Target, an SMI1/KNR4 family protein from Xanthocytophaga: MEFISYPDLCVLLHETFPRYPLDRLNRYDITPATFEKIAELYNLPLPYKELPELLAFEEDTEKLYTKLFGETSVKDGKLIIITDEFIKEKKFAVMGSSYLHTFIHDYYSETYGMSLFQPLDVVFWYVDQKLLLLVHHEGYYAWLSYNWCKRNIR

Starting design, a 93-residue minibinder: DDDEREKAFYRKLIKRLIRRLARLFKRLFRSSSRSGDSESSVEKLIRKFLKLLRQFDKNSNNGDSDVRDFEEQYEKFLKLYKLVRKELRRLRR

Structure prediction before any mutation:
């Protein structure tokens, strides 16, 4: 597991979504709302689903993991995690997707003393599969696919 | 300009914590009503919450507040969030 700097993340996001202005990607706007605007701009489907377990007082992290990621795992590849705590620290976790379960259950909880899923937002960016999972603090989530967008990037 | 965006970021996070805390306190008050021993600890937590709310309102209306003021308030609200969750777990046992 490594960390990517805030400027490098912004460059990567702009390279991926060049129609979205880079100054809107700057700093504290890298949230599910940002990707909702990107999805609208690129006319991408963003089917939000409710997940009440995201709001539960007693979080069952393994149940959440199973529901969000399922048994159909995304292929091994580069995963970038964007949460409000990482936005605050201006550095973002980068890992192989196979490390995600350990990251959620061990690293994040020990480091921050709270769940990755509560009380804040989190975005899981599967760079190689051109997928993002948006998890909203009000208890809903969506998968965003942008595979065809590469043909429009310089 | 960057300072104002960073203040807005922390204000957004604090508002999310306030909403979560309000829900947790509603639950905590119900649980403590079933157990008389917990009422003084709940009252301490509520007083902390109200103090933080007053300080947040004061900072929001103070043109001289800087980013560090809101960052410190965020950390205090986050600490309170963790304390309230811990107390809810204690009362469930």
């Amino acid at each position: 597991m490594e960390f990517i700097s805030y400027p490098d993340l912004c460059v990567l996001l702009h390279e991926t979504f060049p129609r979205y202005p880079l100054d809107r990607l700057n700093r504290y706007d890298i949230t599910p709302a940002t990707f909702e605007k990107i999805a609208e701009l690129y006319n991408l489907p963003l089917p939000y689903k409710e997940l009440p377990e995201l709001l539960a007082f007693e979080e069952d992290t393994e149940k959440l993991y199973t529901k969000l990621f399922g048994e159909t795992s995304v292929k091994d590849g580069k995963l970038i995690i964007i949460t409000d705590e990482f936005i605050k620290e201006k550095k973002f976790a980068v890992m192989g997707s196979s490390y995600l379960h350990t990251f959620i259950h061990d690293y994040y909880s020990e480091t921050y003393g709270m769940s990755l899923f509560q009380p804040l937002d989190v975005v899981f960016w599967y760079v190689d599969q051109k997928l993002l999972l948006l998890v909203h603090h009000e208890g809903y989530y969506a998968w965003l696919s942008y595979n065809w967008c590469k043909r429009n990037i310089r | 300009d960057d300072d104002e965006r960073e203040k807005a970021f922390y204000r957004k996070l604090i508002k999310r914590l306030i909403r979560r805390l309000a829900r947790l306190f509603k639950r905590l008050f119900r649980s403590s009503s079933r157990s008389g021993d917990s009422e003084s600890s709940v009252e301490k937590l509520i007083r902390k919450f109200l103090k933080l709310l007053r300080q947040f309102d004061k900072n929001s209306n103070n043109g001289d507040s800087d980013v560090r003021d809101f960052e410190e308030q965020y950390e205090k609200f986050l600490k309170l969030y963790k304390l309230v969750r811990k107390e809810l777990r204690r009362l469930r046992r």

The site combined a hydrophobic surface (target Phe57, Met114, Pro119 and Leu120) with charged residues such as Asp84, Glu85, Lys88 and Asp121. Binder helix 1 ran from the target's Tyr28 past Asp84 to Phe57, while helix 3 met Glu85, Lys88, Met114 and Pro119. All structures were modeled rather than measured, so every effect on binding is a prediction. Each variant carried swaps in the binder and was compared with the parent sequence, the best design up to that point.

## Variant 1

Glu6→Leu with Tyr81→Ser scored far below the parent sequence. Glu6 had hydrogen-bonded to target Tyr28, and Tyr81 had rested on target Pro119. Leucine cannot make that bond and serine has no ring, so either loss may have mattered, but the variant could not be placed reliably.

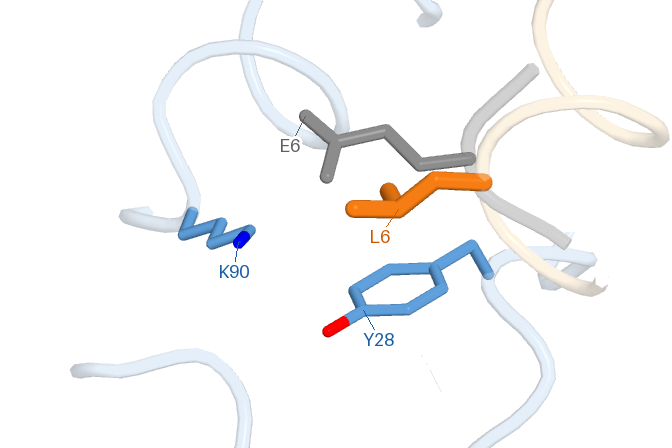
Glu6→Leu near target Tyr28 and Lys90, with the old side chain gray, the new one orange and target residues blue. Throughout, dashed lines are the polar contacts of just the one model drawn; the text goes by what most predictions agree on, which may be fewer bonds.

## Variant 2

With Glu6→Gln and Phe9→Val, the design was expected to be a weaker binder. Phe9 had lain against target Tyr28, Asp84, Ile87 and Lys88, a span probably too wide for valine. Glutamine also removed the charge beside target Tyr28. The binding position was uncertain, leaving the cause open.

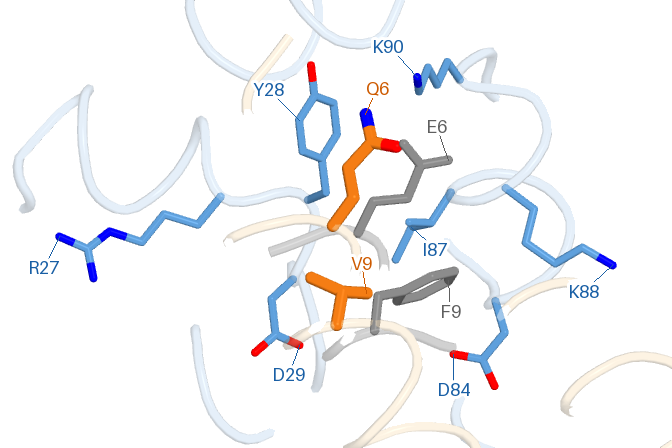
Phe9→Val and Glu6→Gln near target Tyr28, Asp84, Ile87 and Lys88.

## Variant 3

Arg16→Ile with Leu78→Lys scored far above the parent sequence and replaced it. Position 16 gave up salt bridges to target Asp84 and Asp121, kept its contact with His137 and gained one with Leu120. On helix 3, Lys78 still touched target Met114 and added a salt bridge to Glu85. Better hydrophobic packing, the new charge pair or both could account for the gain.

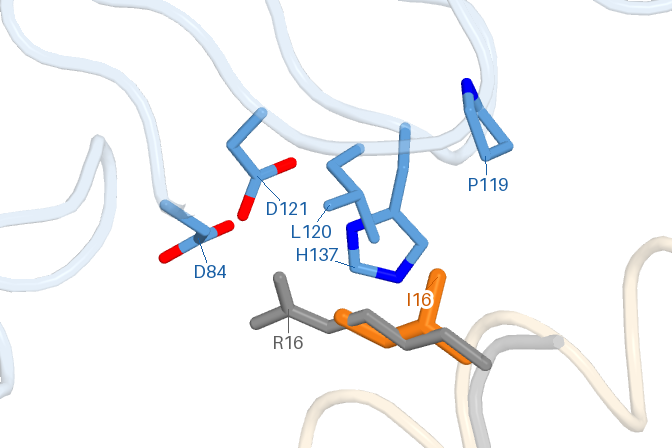
Arg16→Ile near target Asp84, Leu120, Asp121 and His137.

## Variant 4

The pair Phe9→Tyr and Leu24→Ser was expected to give a much weaker binder. Tyr9 hydrogen-bonded to target Asp84 but lost phenylalanine's packing against Tyr28 and Lys88. Ser24 still reached target Phe57, though with less nonpolar surface than leucine. The added hydrogen bonding apparently did not make up for poorer packing.

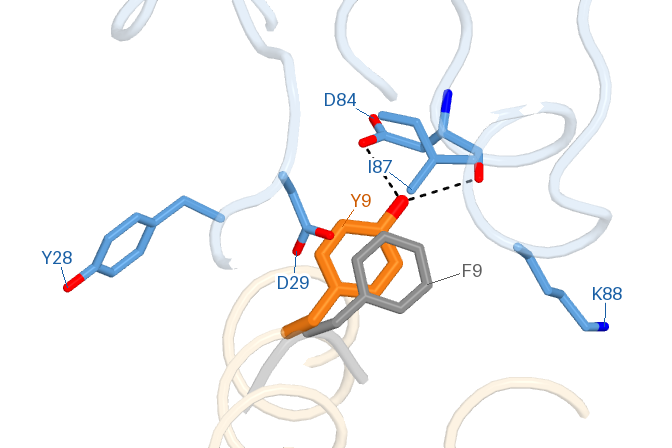
Phe9→Tyr near target Tyr28, Asp29, Asp84, Ile87 and Lys88.

## Variant 5

Tyr81→Trp scored about level with the parent sequence, which was retained. The larger ring stayed on target Pro119 and also reached Gln118, suggesting room for either aromatic residue but little reward for extra size.

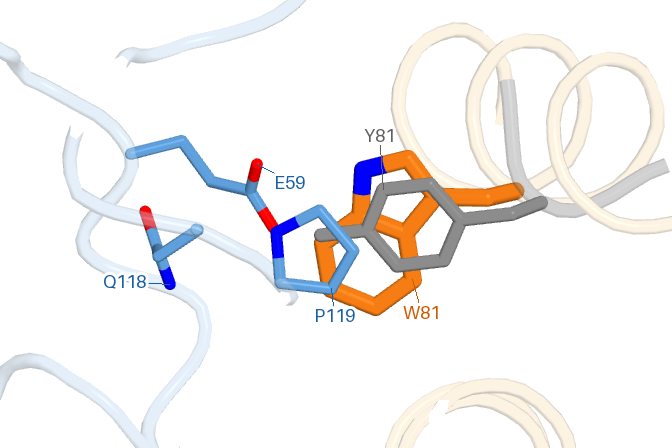
Tyr81→Trp near target Gln118 and Pro119.

## Variant 6

Lys12→Arg was expected to make a stronger binder and was carried forward. Lysine had formed salt bridges with target Asp29 and Asp84. Arginine paired with Asp84 and Asp121 and hydrogen-bonded to the backbone of Tyr28. Its broad guanidinium group, able to donate hydrogen bonds in several directions, probably suited this acidic cluster better.

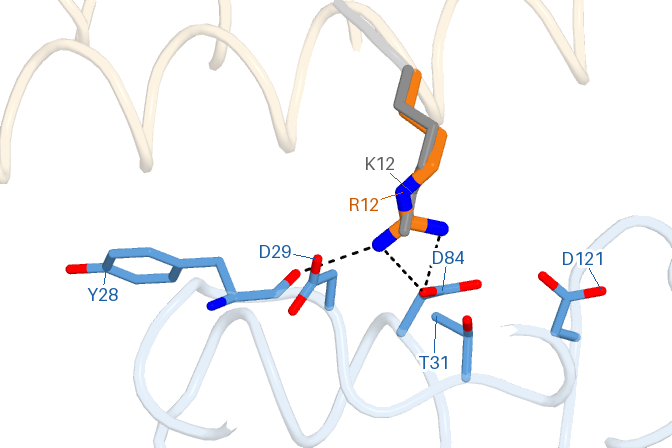
Lys12→Arg near target Tyr28, Asp29, Asp84 and Asp121.

## Variant 7

After Arg5→Ser, the design scored much as before, and the swap was not kept. Serine removed a positive charge close to target Arg27 but lost contact with Tyr28. These effects may have offset each other, or both may have been minor.

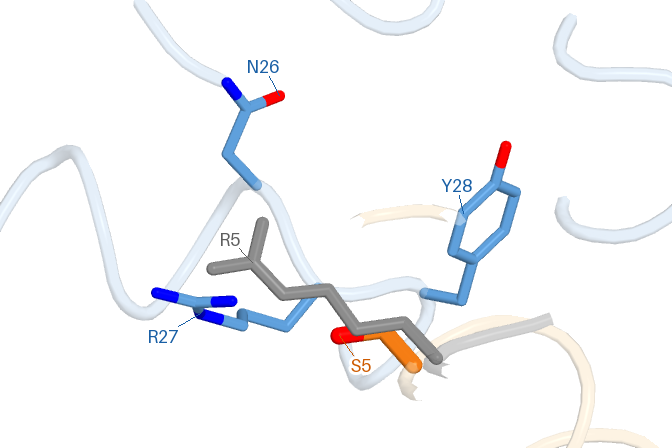
Arg5→Ser near target Asn26, Arg27 and Tyr28.

## Variant 8

Tyr10→Asp and Arg27→Asn together scored far below the parent sequence. Binder Tyr10 had leaned on target Lys88, and binder Arg27 on target Phe57. Short polar side chains would offer less packing surface at both places, although no dependable model of the complex emerged to show this.

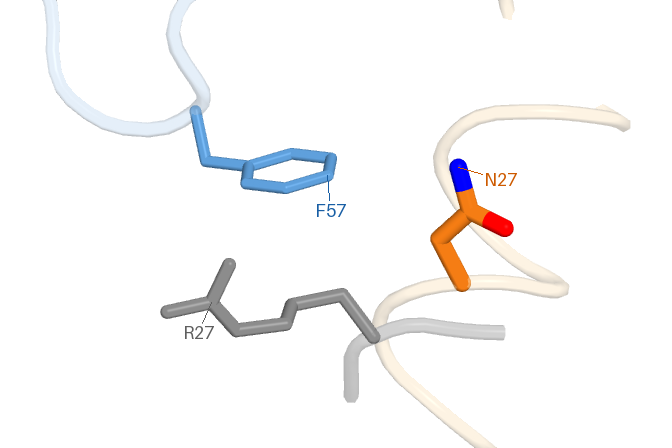
Arg27→Asn near target Phe57, with the variant laid onto the earlier design's pose.

## Variant 9

A design carrying Ile16→Glu and Lys78→Arg was expected to be a far weaker binder. Glu16 lost the contact with target Leu120 and brought a negative charge close to Asp121. Arg78 preserved the contacts with target Glu85 and Met114 and added a hydrogen bond to the Tyr112 backbone, making position 16 the likelier cause.

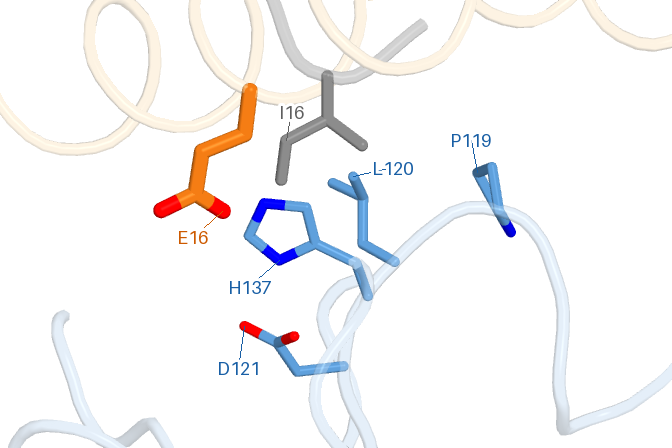
Ile16→Glu near target Leu120, Asp121 and His137.

## Variant 10

Arg12→His with Arg23→Lys scored below the parent sequence. Histidine, shorter and mostly uncharged, held no lasting contact where arginine had engaged target Tyr28, Asp84 and Asp121. Lys23 packed against target Phe57, which Arg23 had only grazed, and paired with Glu138. The losses at position 12 seemed to outweigh those gains.

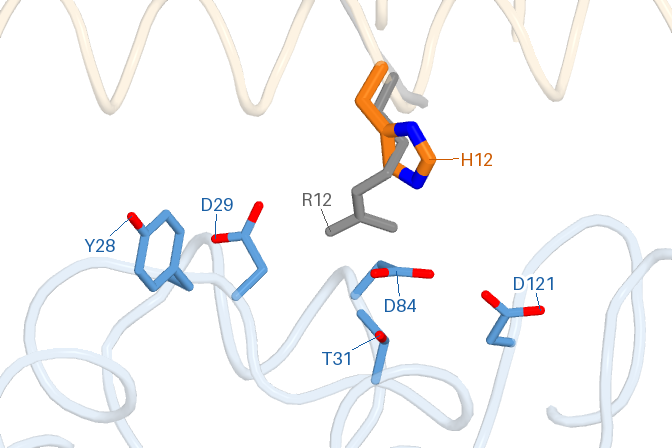
Arg12→His near target Tyr28, Asp84 and Asp121.

## Variant 11

Combining Arg5→Asp with Tyr81→Trp gave a design expected to bind about as well as the parent sequence, which stayed in place. Asp5 turned the like-charge pairing with target Arg27 into a salt bridge, and Trp81 remained on target Pro119. Since Trp81 alone had been neutral, the charge at position 5 appeared to matter little.

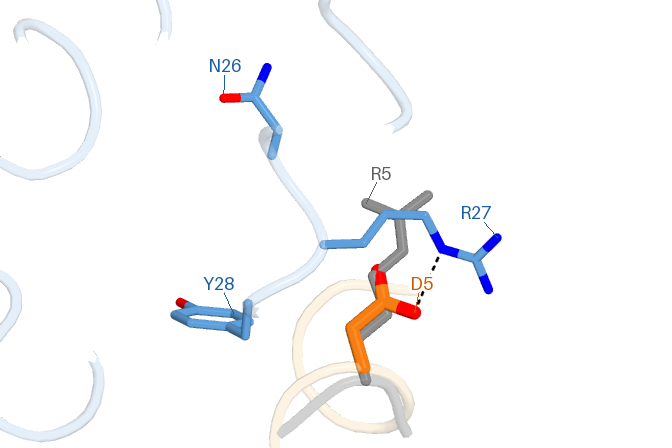
Arg5→Asp near target Arg27 and Tyr28.

## Variant 12

Arg5→Ala scored on a par with the parent sequence and was set aside. Alanine kept contact with target Arg27 and Tyr28 while removing the positive charge, again suggesting that repulsion there cost little.

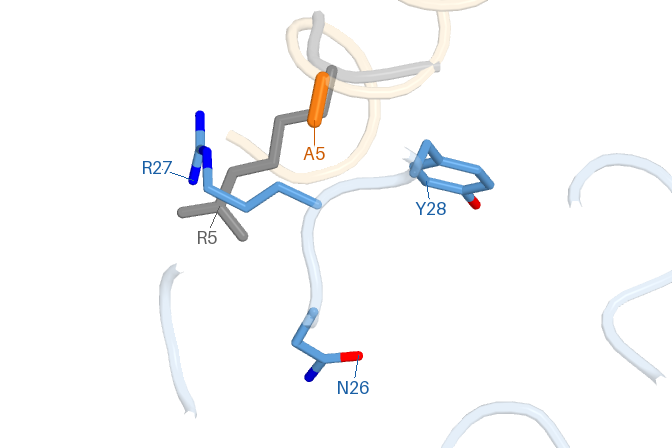
Arg5→Ala near target Asn26, Arg27 and Tyr28.

## Variant 13

Arg5→Phe with Arg20→Lys was expected to be a stronger binder and became the parent sequence. Phe5 set an aromatic ring against target Arg27 and Tyr28. Where Arg20 had touched target Pro119, Lys20 also reached Phe57 and His137 and hydrogen-bonded to the His137 backbone. The slimmer lysine may have fitted better, but neither swap was tested alone.

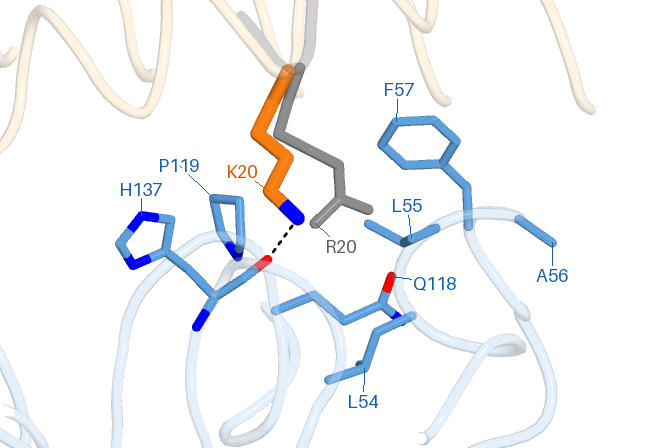
Arg20→Lys near target Phe57, Pro119 and His137.

## Variant 14

With Arg12→Glu and Arg23→His, the design scored far below the parent sequence. Arg12 had paired with target Asp84, which glutamate would be expected to repel. Arg23, which in this parent met target Phe57 and Glu138, gave way to a shorter, largely neutral side chain. The variant had no trustworthy pose, so these explanations remained tentative.

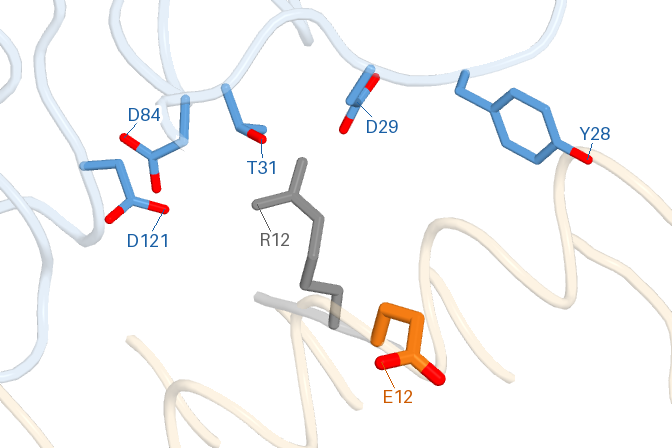
Arg12→Glu near target Asp29, Asp84 and Asp121.

## Variant 15

Phe5→Met with Ile16→Glu was expected to yield a much weaker binder. Met5 lost target Arg27 and only brushed Tyr28. As in variant 9, Glu16 lost target Leu120 and sat close to Asp121. The repetition pointed to the glutamate, though losing the ring at position 5 may have contributed.

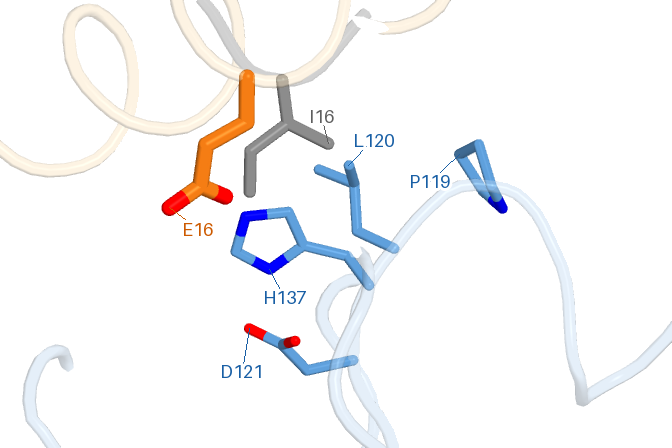
Ile16→Glu near target Pro119, Leu120, Asp121 and His137.

## Final design

The best design was variant 13, which carried Arg5→Phe, Lys12→Arg, Arg16→Ile, Arg20→Lys and Leu78→Lys. It scored far above the starting design, and its interface was modeled with confidence.

Final sequence: DDDEFEKAFYRRLIKILIRKLARLFKRLFRSSSRSGDSESSVEKLIRKFLKLLRQFDKNSNNGDSDVRDFEEQYEKFKKLYKLVRKELRRLRR

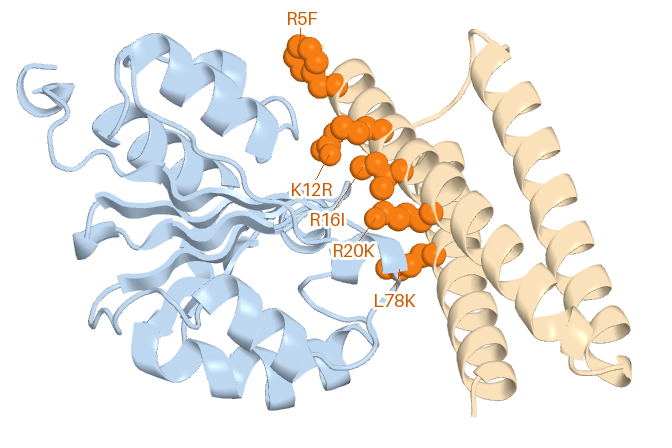
The final complex, with the target pale blue, the binder pale orange and side chains that differ from the start as orange spheres.

## What the predictions favored

On helix 1, the predictions favored arginine at binder position 12, facing target Asp84 and the Tyr28 backbone; this was the only gain traced to a single swap. The best design also had hydrophobic Ile16 against target Leu120 and His137, Lys20 among target Phe57, Pro119 and His137, and Phe5 and Phe9 against target Tyr28. Position 5 tolerated small residues too. On helix 3, Lys78 paired with target Glu85 while touching Met114, and either tyrosine or tryptophan at position 81 covered target Pro119.

The main feature to avoid was negative charge at binder positions 12 and 16, beside the target's aspartates. Designs also fared worse when they replaced Glu6, Phe9 or Arg12, or put short polar residues at positions 10, 24, 27 or 81, although all of these swaps came in pairs. Overall, the models favored preserving nonpolar packing along the site while presenting long, positively charged side chains to the target's Asp84 and Glu85.